Client: Which surface does this nanobody cover on its target, a polymer-forming cytoskeletal protein from Archaeoglobales?

Target: MFMVDRERSVAIVRNGGVVTRHLRFDGKILAGLRVIFWGNIEAKDVYLGKGCVVMGRITCDRAVIGACTRFNEIFADEVLIQGRCLGRYVKARNVHIAEGCVIGEVEADEKIVIDGNSKLGKLNAKKILASSEGGGGET

Starting nanobody: QVQLQESGGGLVQPGGSLRLSCAASGSIFGPYMMGWYRQAPGKQREPVAISVTEDWTGYAEPVKGRFTISRDNAQNKVYLQMNSLKPEDTAVYYCWLWAVDLKGISWGQGTQVTVSS

Predicted starting complex, target first:
Amino acid sequence: MFMVDRERSVAIVRNGGVVTRHLRFDGKILAGLRVIFWGNIEAKDVYLGKGCVVMGRITCDRAVIGACTRFNEIFADEVLIQGRCLGRYVKARNVHIAEGCVIGEVEADEKIVIDGNSKLGKLNAKKILASSEGGGGET
Amino acid sequence: QVQLQESGGGLVQPGGSLRLSCAASGSIFGPYMMGWYRQAPGKQREPVAISVTEDWTGYAEPVKGRFTISRDNAQNKVYLQMNSLKPEDTAVYYCWLWAVDLKGISWGQGTQVTVSS
């Protein structure tokens, strides 16, 4: 189910939703748990709950990617990727990656922050900050 | 690298059924998804069904309630049971597979489904 609040410029996709078309929305897209997007997502802000799947490209200003989400490409200014996500490519100004992720390539114009242990193929940024405080103690 | 082989397409009358099969071979590491797209003449390729996991499936609206996707992880196969077929279902059906360590989505060669009186 897809809902739009024009006064707040918010579009909501409920838990378990399936979106087969490309989405363009001049505002915030809020997706619940386990939402499947077959197409592209273009918005100002994109918030995905846990366990989403995005087959297309995400283009936005700010993206928050819920844990256990599978995505292809993200282009944004600010990206926060929560734990155990799987993705192919992220390009942004700043990228924050929580633990347990597998991402093929991450490019940041400024900064990549990595919390915990993740498998990141290629990293490119002016500054890369990594921490193992998430309990992913490395030996 | 993964190779996909579809089978089960053909000609069927409206209201009939077909079952498509797709076998994946090669090295598949980690979690993967499989599914089906279709392309009718003169139209863009469109999604049909996805199996994210064995228990988590999704369908495009035109086929919901008529098509069922399932998979056999032991044999790395995905199936599409197509019931109550309509002429609008006429298309080439493509199997696909997604995994993080692959360059993009792997596609099969396609199998023709024709629904005609």
């Amino acid at each position: 189910m897809f809902m739009v609040d024009r006064e707040r410029s918010v579009a909501i996709v409920r838990n378990g939703g399936v979106v087969t078309r490309h989405l363009r929305f001049d505002g915030k897209i809020l997706a619940g748990l386990r939402v499947i997007f077959w197409g592209n997502i273009e918005a100002k802000d994109v918030y995905l709950g846990k366990g989403c799947v995005v087959m297309g490209r995400i283009t936005c200003d700010r993206a928050v990617i819920g844990a256990c989400t599978r995505f292809n490409e993200i282009f944004a200014d600010e990206v926060l990727i929560q734990g155990r996500c799987l993705g192919r490519y992220v390009k942004a100004r700043n990228v924050h990656i929580a633990e347990g992720c597998v991402i093929g390539e991450v490019e940041a114009d400024e900064k990549i922050v990595i919390d915990g242990n993740s498998k990141l193929g290629k990293l490119n940024a002016k500054k890369i900050l990594a921490s193992s405080e998430g309990g992913g103690g490395e030996t | 690298q993964v190779q996909l082989q579809e089978s089960g397409g053909g000609l069927v009358q409206p209201g009939g059924s077909l079952r498509l099969s797709c076998a994946a071979s090669g090295s598949i590491f980690g979690p993967y998804m499989m599914g089906w797209y279709r392309q009718a003449p003169g139209k863009q390729r469109e999604p049909v069904a996805i199996s994210v996991t064995e228990d988590w499936t999704g369908y495009a609206e035109p086929v919901k309630g008529r098509f069922t996707i399932s998979r056999d992880n032991a044999q790395n196969k995905v199936y599409l049971q197509m019931n109550s077929l309509k002429p609008e279902d006429t298309a080439v059906y493509y199997c696909w597979l997604w995994a993080v360590d692959l360059k993009g989505i792997s596609w099969g060669q396609g199998t023709q489904v024709t629904v005609s009186s």

Consultant: A largely hydrophobic patch, running from target W38 and I36 across V53 and M55 to L86, with R34 and R70 alongside. Numbering is sequential along each chain, not by an antibody scheme. Every structure and outcome here is computed, not measured.

Client: What does G58V do in the nanobody's CDR2?

Consultant: It is predicted to be strongly deleterious. G58 only grazes target V18, I36 and W38, and with valine no reliable binding pose emerges. There may be no room for a branched side chain.

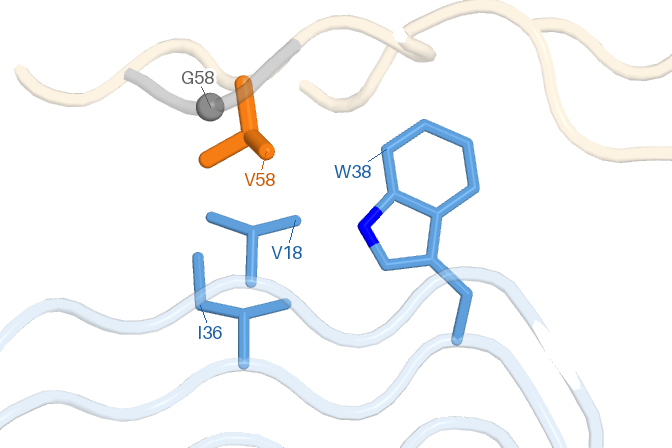
G58V near target V18, I36 and W38, with the old side chain gray, the new one orange and target residues blue. The close-ups each come from a single predicted structure, whose polar contacts are dashed; the discussion ignores those that don't recur across predictions.

Client: And I105T, in CDR3?

Consultant: Predicted binding is improved, so this becomes the template, the best design so far. I105 rests against target M55, whereas threonine just brushes R88. Binder W98 now reaches M55, so the smaller side chain may let the loop settle differently.

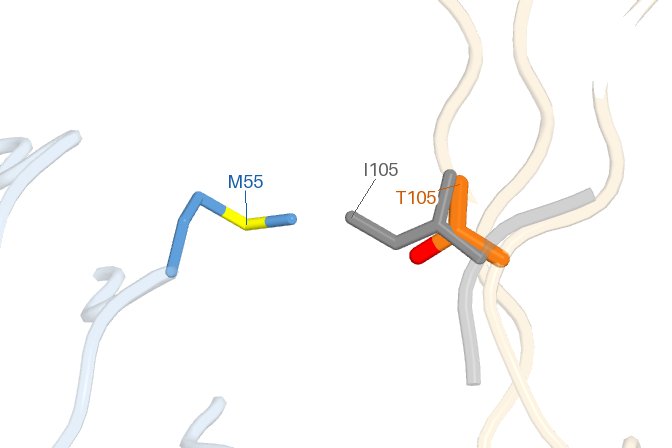
I105T with target M55.

Client: What about V52F in CDR2?

Consultant: The calculation strongly disfavors it. V52 sits against target V53 and R70, and its backbone hydrogen-bonds to R70. Phenylalanine leaves no credible pose, suggesting that the ring overfills a snug site.

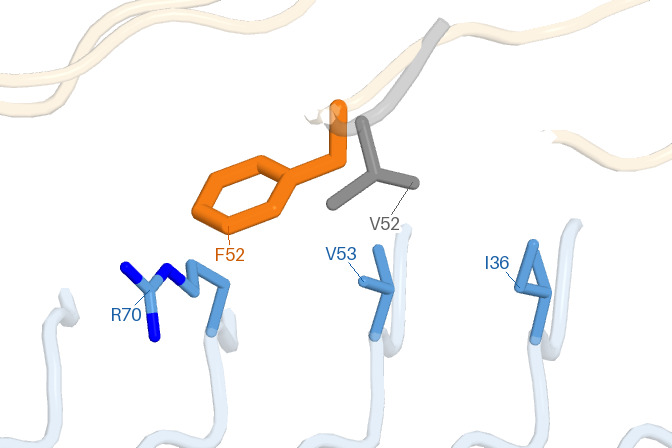
V52F with target I36, V53 and R70.

Client: How does I50V/Y59F, both in CDR2, fare?

Consultant: It scores below the template. Shortening binder I50 keeps target W38 but loses I36, while position 59 skims V18 and W38 with either ring. Binder G104 gains a backbone hydrogen bond to R88, but W98 loses M55. Thinner hydrophobic packing may be the cost, though this round cannot separate the swaps.

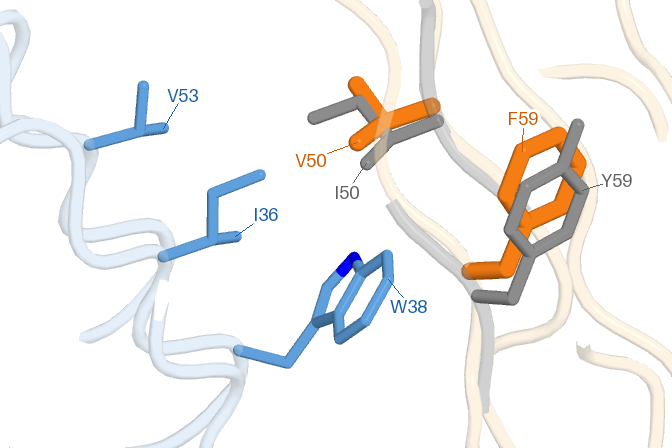
I50V/Y59F with target I36, W38 and V53.

Client: What happens with A99S in CDR3?

Consultant: It is predicted to be neutral, and alanine stays. Either residue hydrogen-bonds to target R88 through its backbone, so the added hydroxyl seems to contribute little.

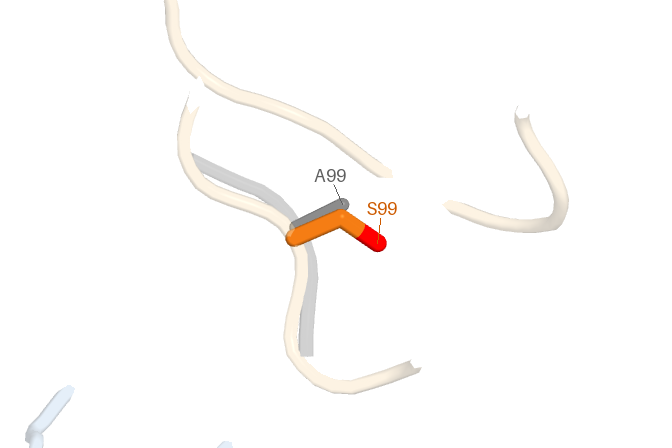
A99S, with no target residue close enough to draw.

Client: And Y32S/D101T, spanning CDR1 and CDR3?

Consultant: Predicted binding is essentially unchanged, so the template stays. Binder position 32 hardly touches target R70 either way. Threonine gives up D101's salt bridge to target K119, while framework Y37 gains packing against W38. The salt bridge appears dispensable in this combination.

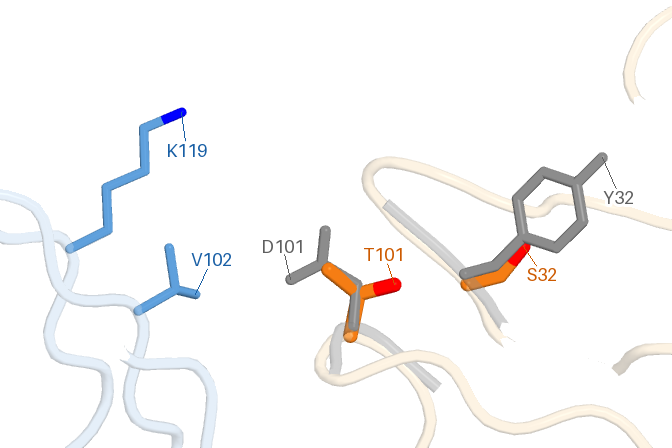
Y32S/D101T with target V102 and K119.

Client: What does A99V do?

Consultant: It is computed to be strongly unfavorable. The backbone hydrogen bond to target R88 survives, so the contacts do not explain it. Since serine is tolerated, valine's branching may strain the loop.

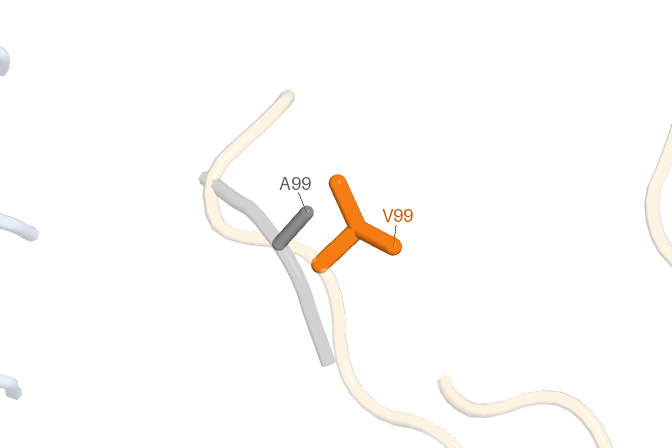
A99V, with no target residue close enough to draw.

Client: How about Y59W?

Consultant: Predicted binding is reduced. Tryptophan keeps the faint contact with target V18 but not W38. Binder Y37 gains W38, while I50 loses I36, as in the I50V/Y59F round. The larger ring may disturb neighboring packing.

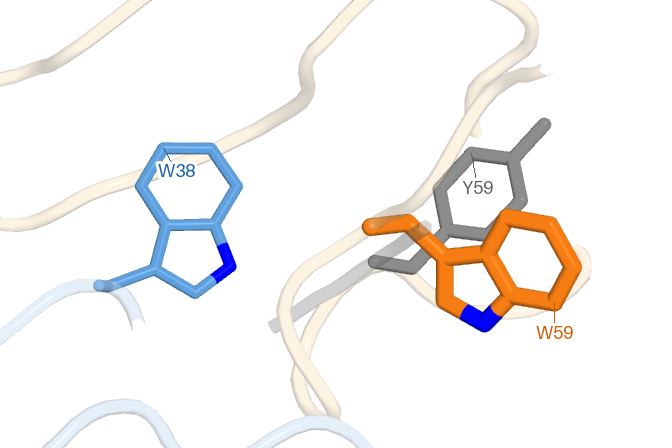
Y59W with target W38.

Client: And W56Y in CDR2?

Consultant: The calculation strongly favors it, making this the new template. Tryptophan lies against target R34, I36, G51 and V53. Tyrosine keeps most of that packing and adds hydrogen bonds to the backbone of R34 and G51, probably because its hydroxyl reaches polar groups beside the hydrophobic patch. Binder Y37 also gains W38, and the G104 backbone bonds to R88.

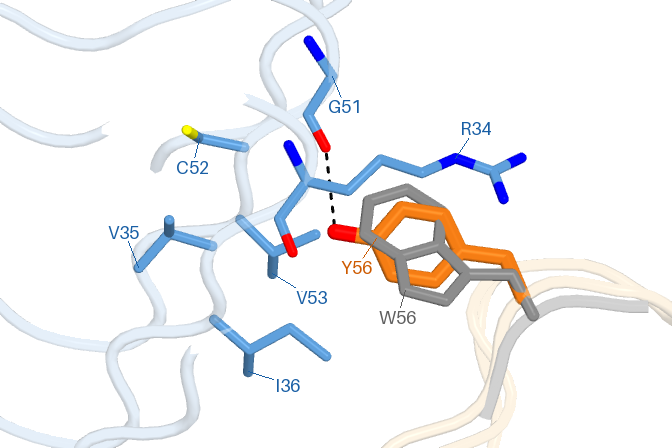
W56Y with target R34, I36, G51 and V53.

Client: What comes of W98N in CDR3?

Consultant: It scores far below the template. W98 spans target M55, R70, N72, L86 and R88, and hydrogen-bonds to N72. Asparagine offers only a hydrogen bond to R70. Binder V52 loses R70 and A99 loses R88, despite a new backbone bond from binder D55 to R34. The broad ring seems to brace contacts beyond its own.

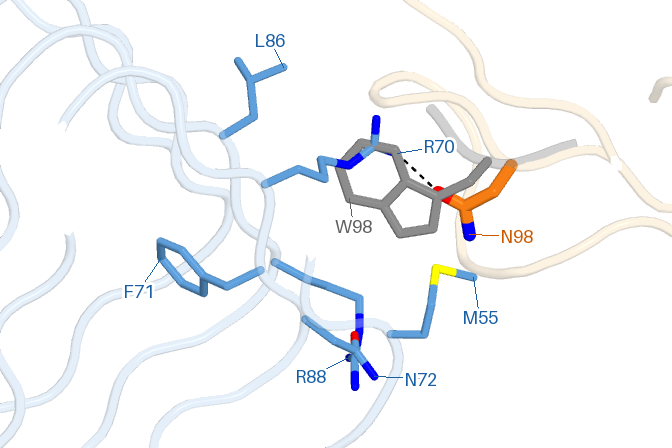
W98N with target M55, R70, N72, L86 and R88.

Client: And V100G, in the same loop?

Consultant: Predicted binding is sharply reduced. V100 nestles against target L86, G87 and V102, while glycine makes no lasting contact. Binder W98 also loses M55 and its bond to N72, and V52 its bond to R70. Lost hydrophobic surface and a floppier loop could both contribute.

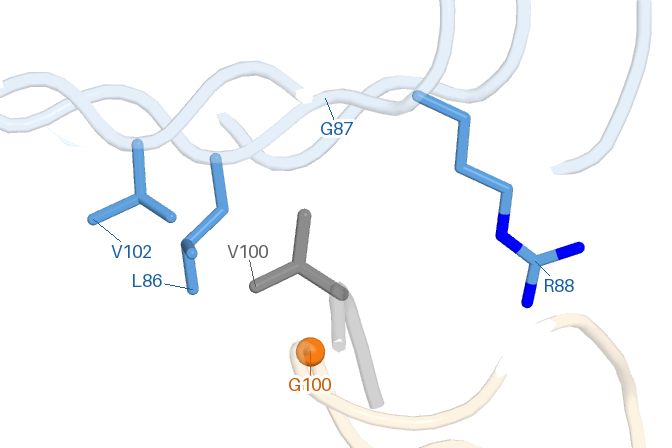
V100G with target L86, G87, R88 and V102.

Client: What about W96T/L102Y, both in CDR3?

Consultant: The pair is predicted to be strongly deleterious. Threonine drops W96's packing against target W38 and M55, and tyrosine lacks L102's backbone hydrogen bond to R88. Binder I50 picks up M55 and D55 bonds to R34, but the V52 bond to R70 goes, as do W98's packing on R70 and bond to N72. Neither swap can be blamed individually.

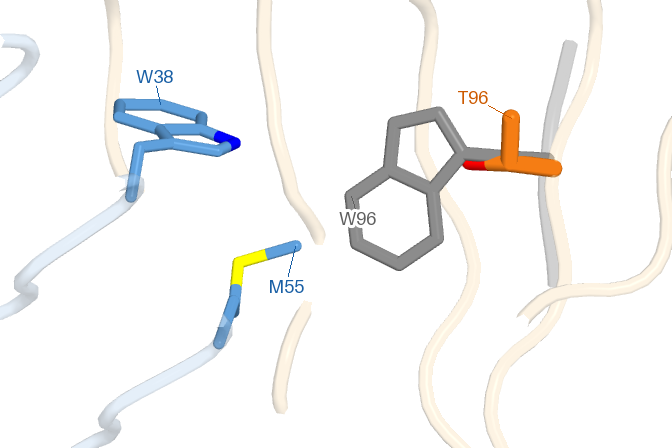
W96T with target W38 and M55.

Client: How does Y56W/V100F compare?

Consultant: It is computed to be highly unfavorable. Restoring tryptophan removes the hydrogen bonds to the target backbone at R34 and G51, undoing an earlier predicted gain. Phenylalanine touches G87 but misses L86 and V102, and binder W98 loses L86 and its N72 bond. The phenyl ring may fit poorly, but its share is not isolated.

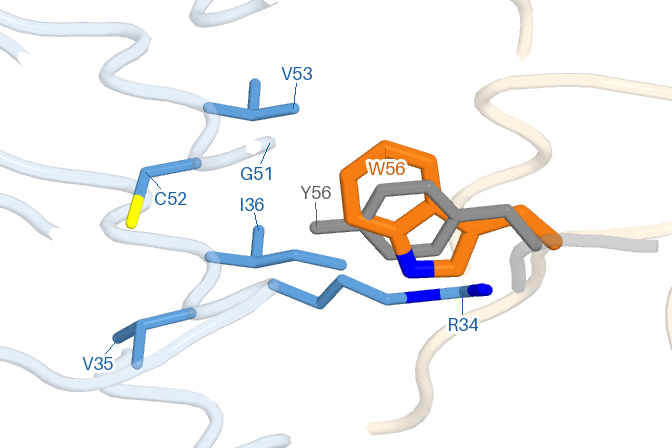
Y56W with target R34, I36, G51 and V53.

Client: And W96S/D101Y?

Consultant: It is predicted to be beneficial and becomes the template. Serine gives up W96's packing against target W38 and M55, and position 101 has no steady contact before or after in this template. Binder Y37 gains a hydrogen bond to W38, perhaps helped by the vacated space, though neither swap can take sole credit. Losing W96 is therefore not always costly, which casts suspicion on L102Y in the earlier pair.

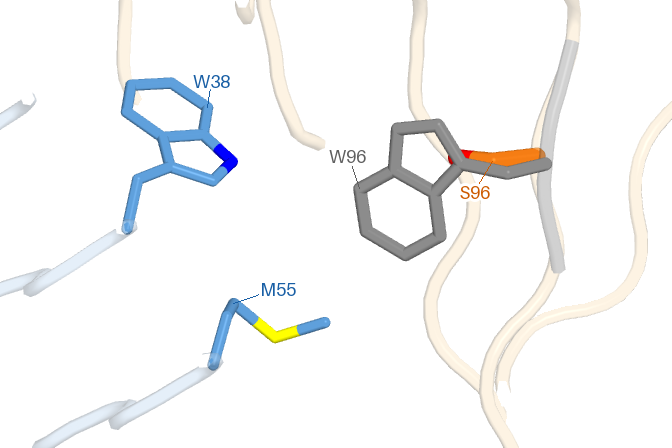
W96S with target W38 and M55.

Client: What does Y59L do?

Consultant: Predicted binding is about unchanged, so tyrosine stays. Leucine grazes target V18 and W38 just as tyrosine does, suggesting that this peripheral position needs no aromatic ring.

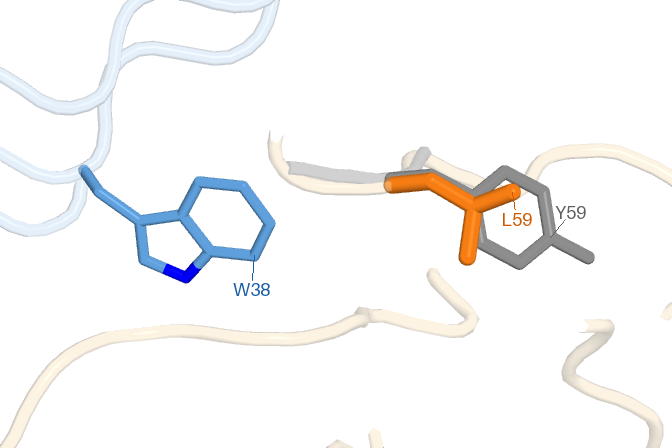
Y59L with target W38.

Client: Which design is best overall?

Consultant: The one carrying I105T/W56Y/W96S/D101Y. It scores far above the start, with a confidently predicted interface.

Final nanobody: QVQLQESGGGLVQPGGSLRLSCAASGSIFGPYMMGWYRQAPGKQREPVAISVTEDYTGYAEPVKGRFTISRDNAQNKVYLQMNSLKPEDTAVYYCSLWAVYLKGTSWGQGTQVTVSS

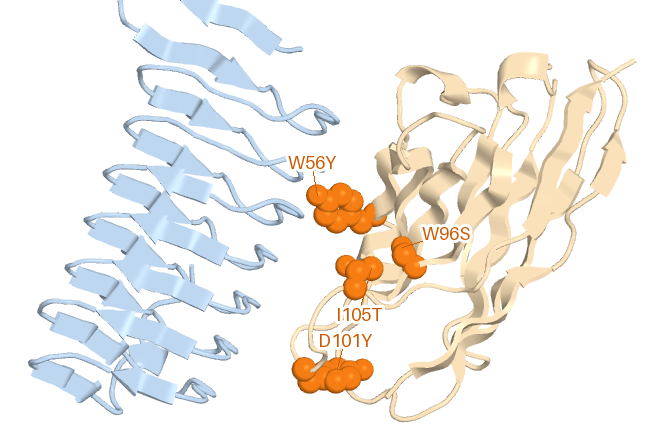
The final complex, with the target pale blue, the binder pale orange and side chains that differ from the start as orange spheres.

Client: So what does this target want from a binder?

Consultant: The predictions favor hydrophobic packing edged with hydrogen bonds to or from backbone groups. In CDR3, they favor W98's broad ring across target M55, R70, N72 and L86, and compact V100 against L86 and V102. Binder backbone at 99, 102 and 104 holds target R88, with alanine or serine suiting 99 and threonine preferred over isoleucine at 105.

In CDR2, they favor Y56 bonding to the target backbone at R34 and G51, modestly sized V52 against V53 and R70, and I50 reaching both I36 and W38. Framework Y37 and P47 also cover W38, while CDR1's P31 and M33 meet L86 and the patch around V53.

They disfavor adding bulk at binder 52 or 58, valine at 99, tryptophan at 56 or 59, and stripping the large ring from 98 or the side chain from 100.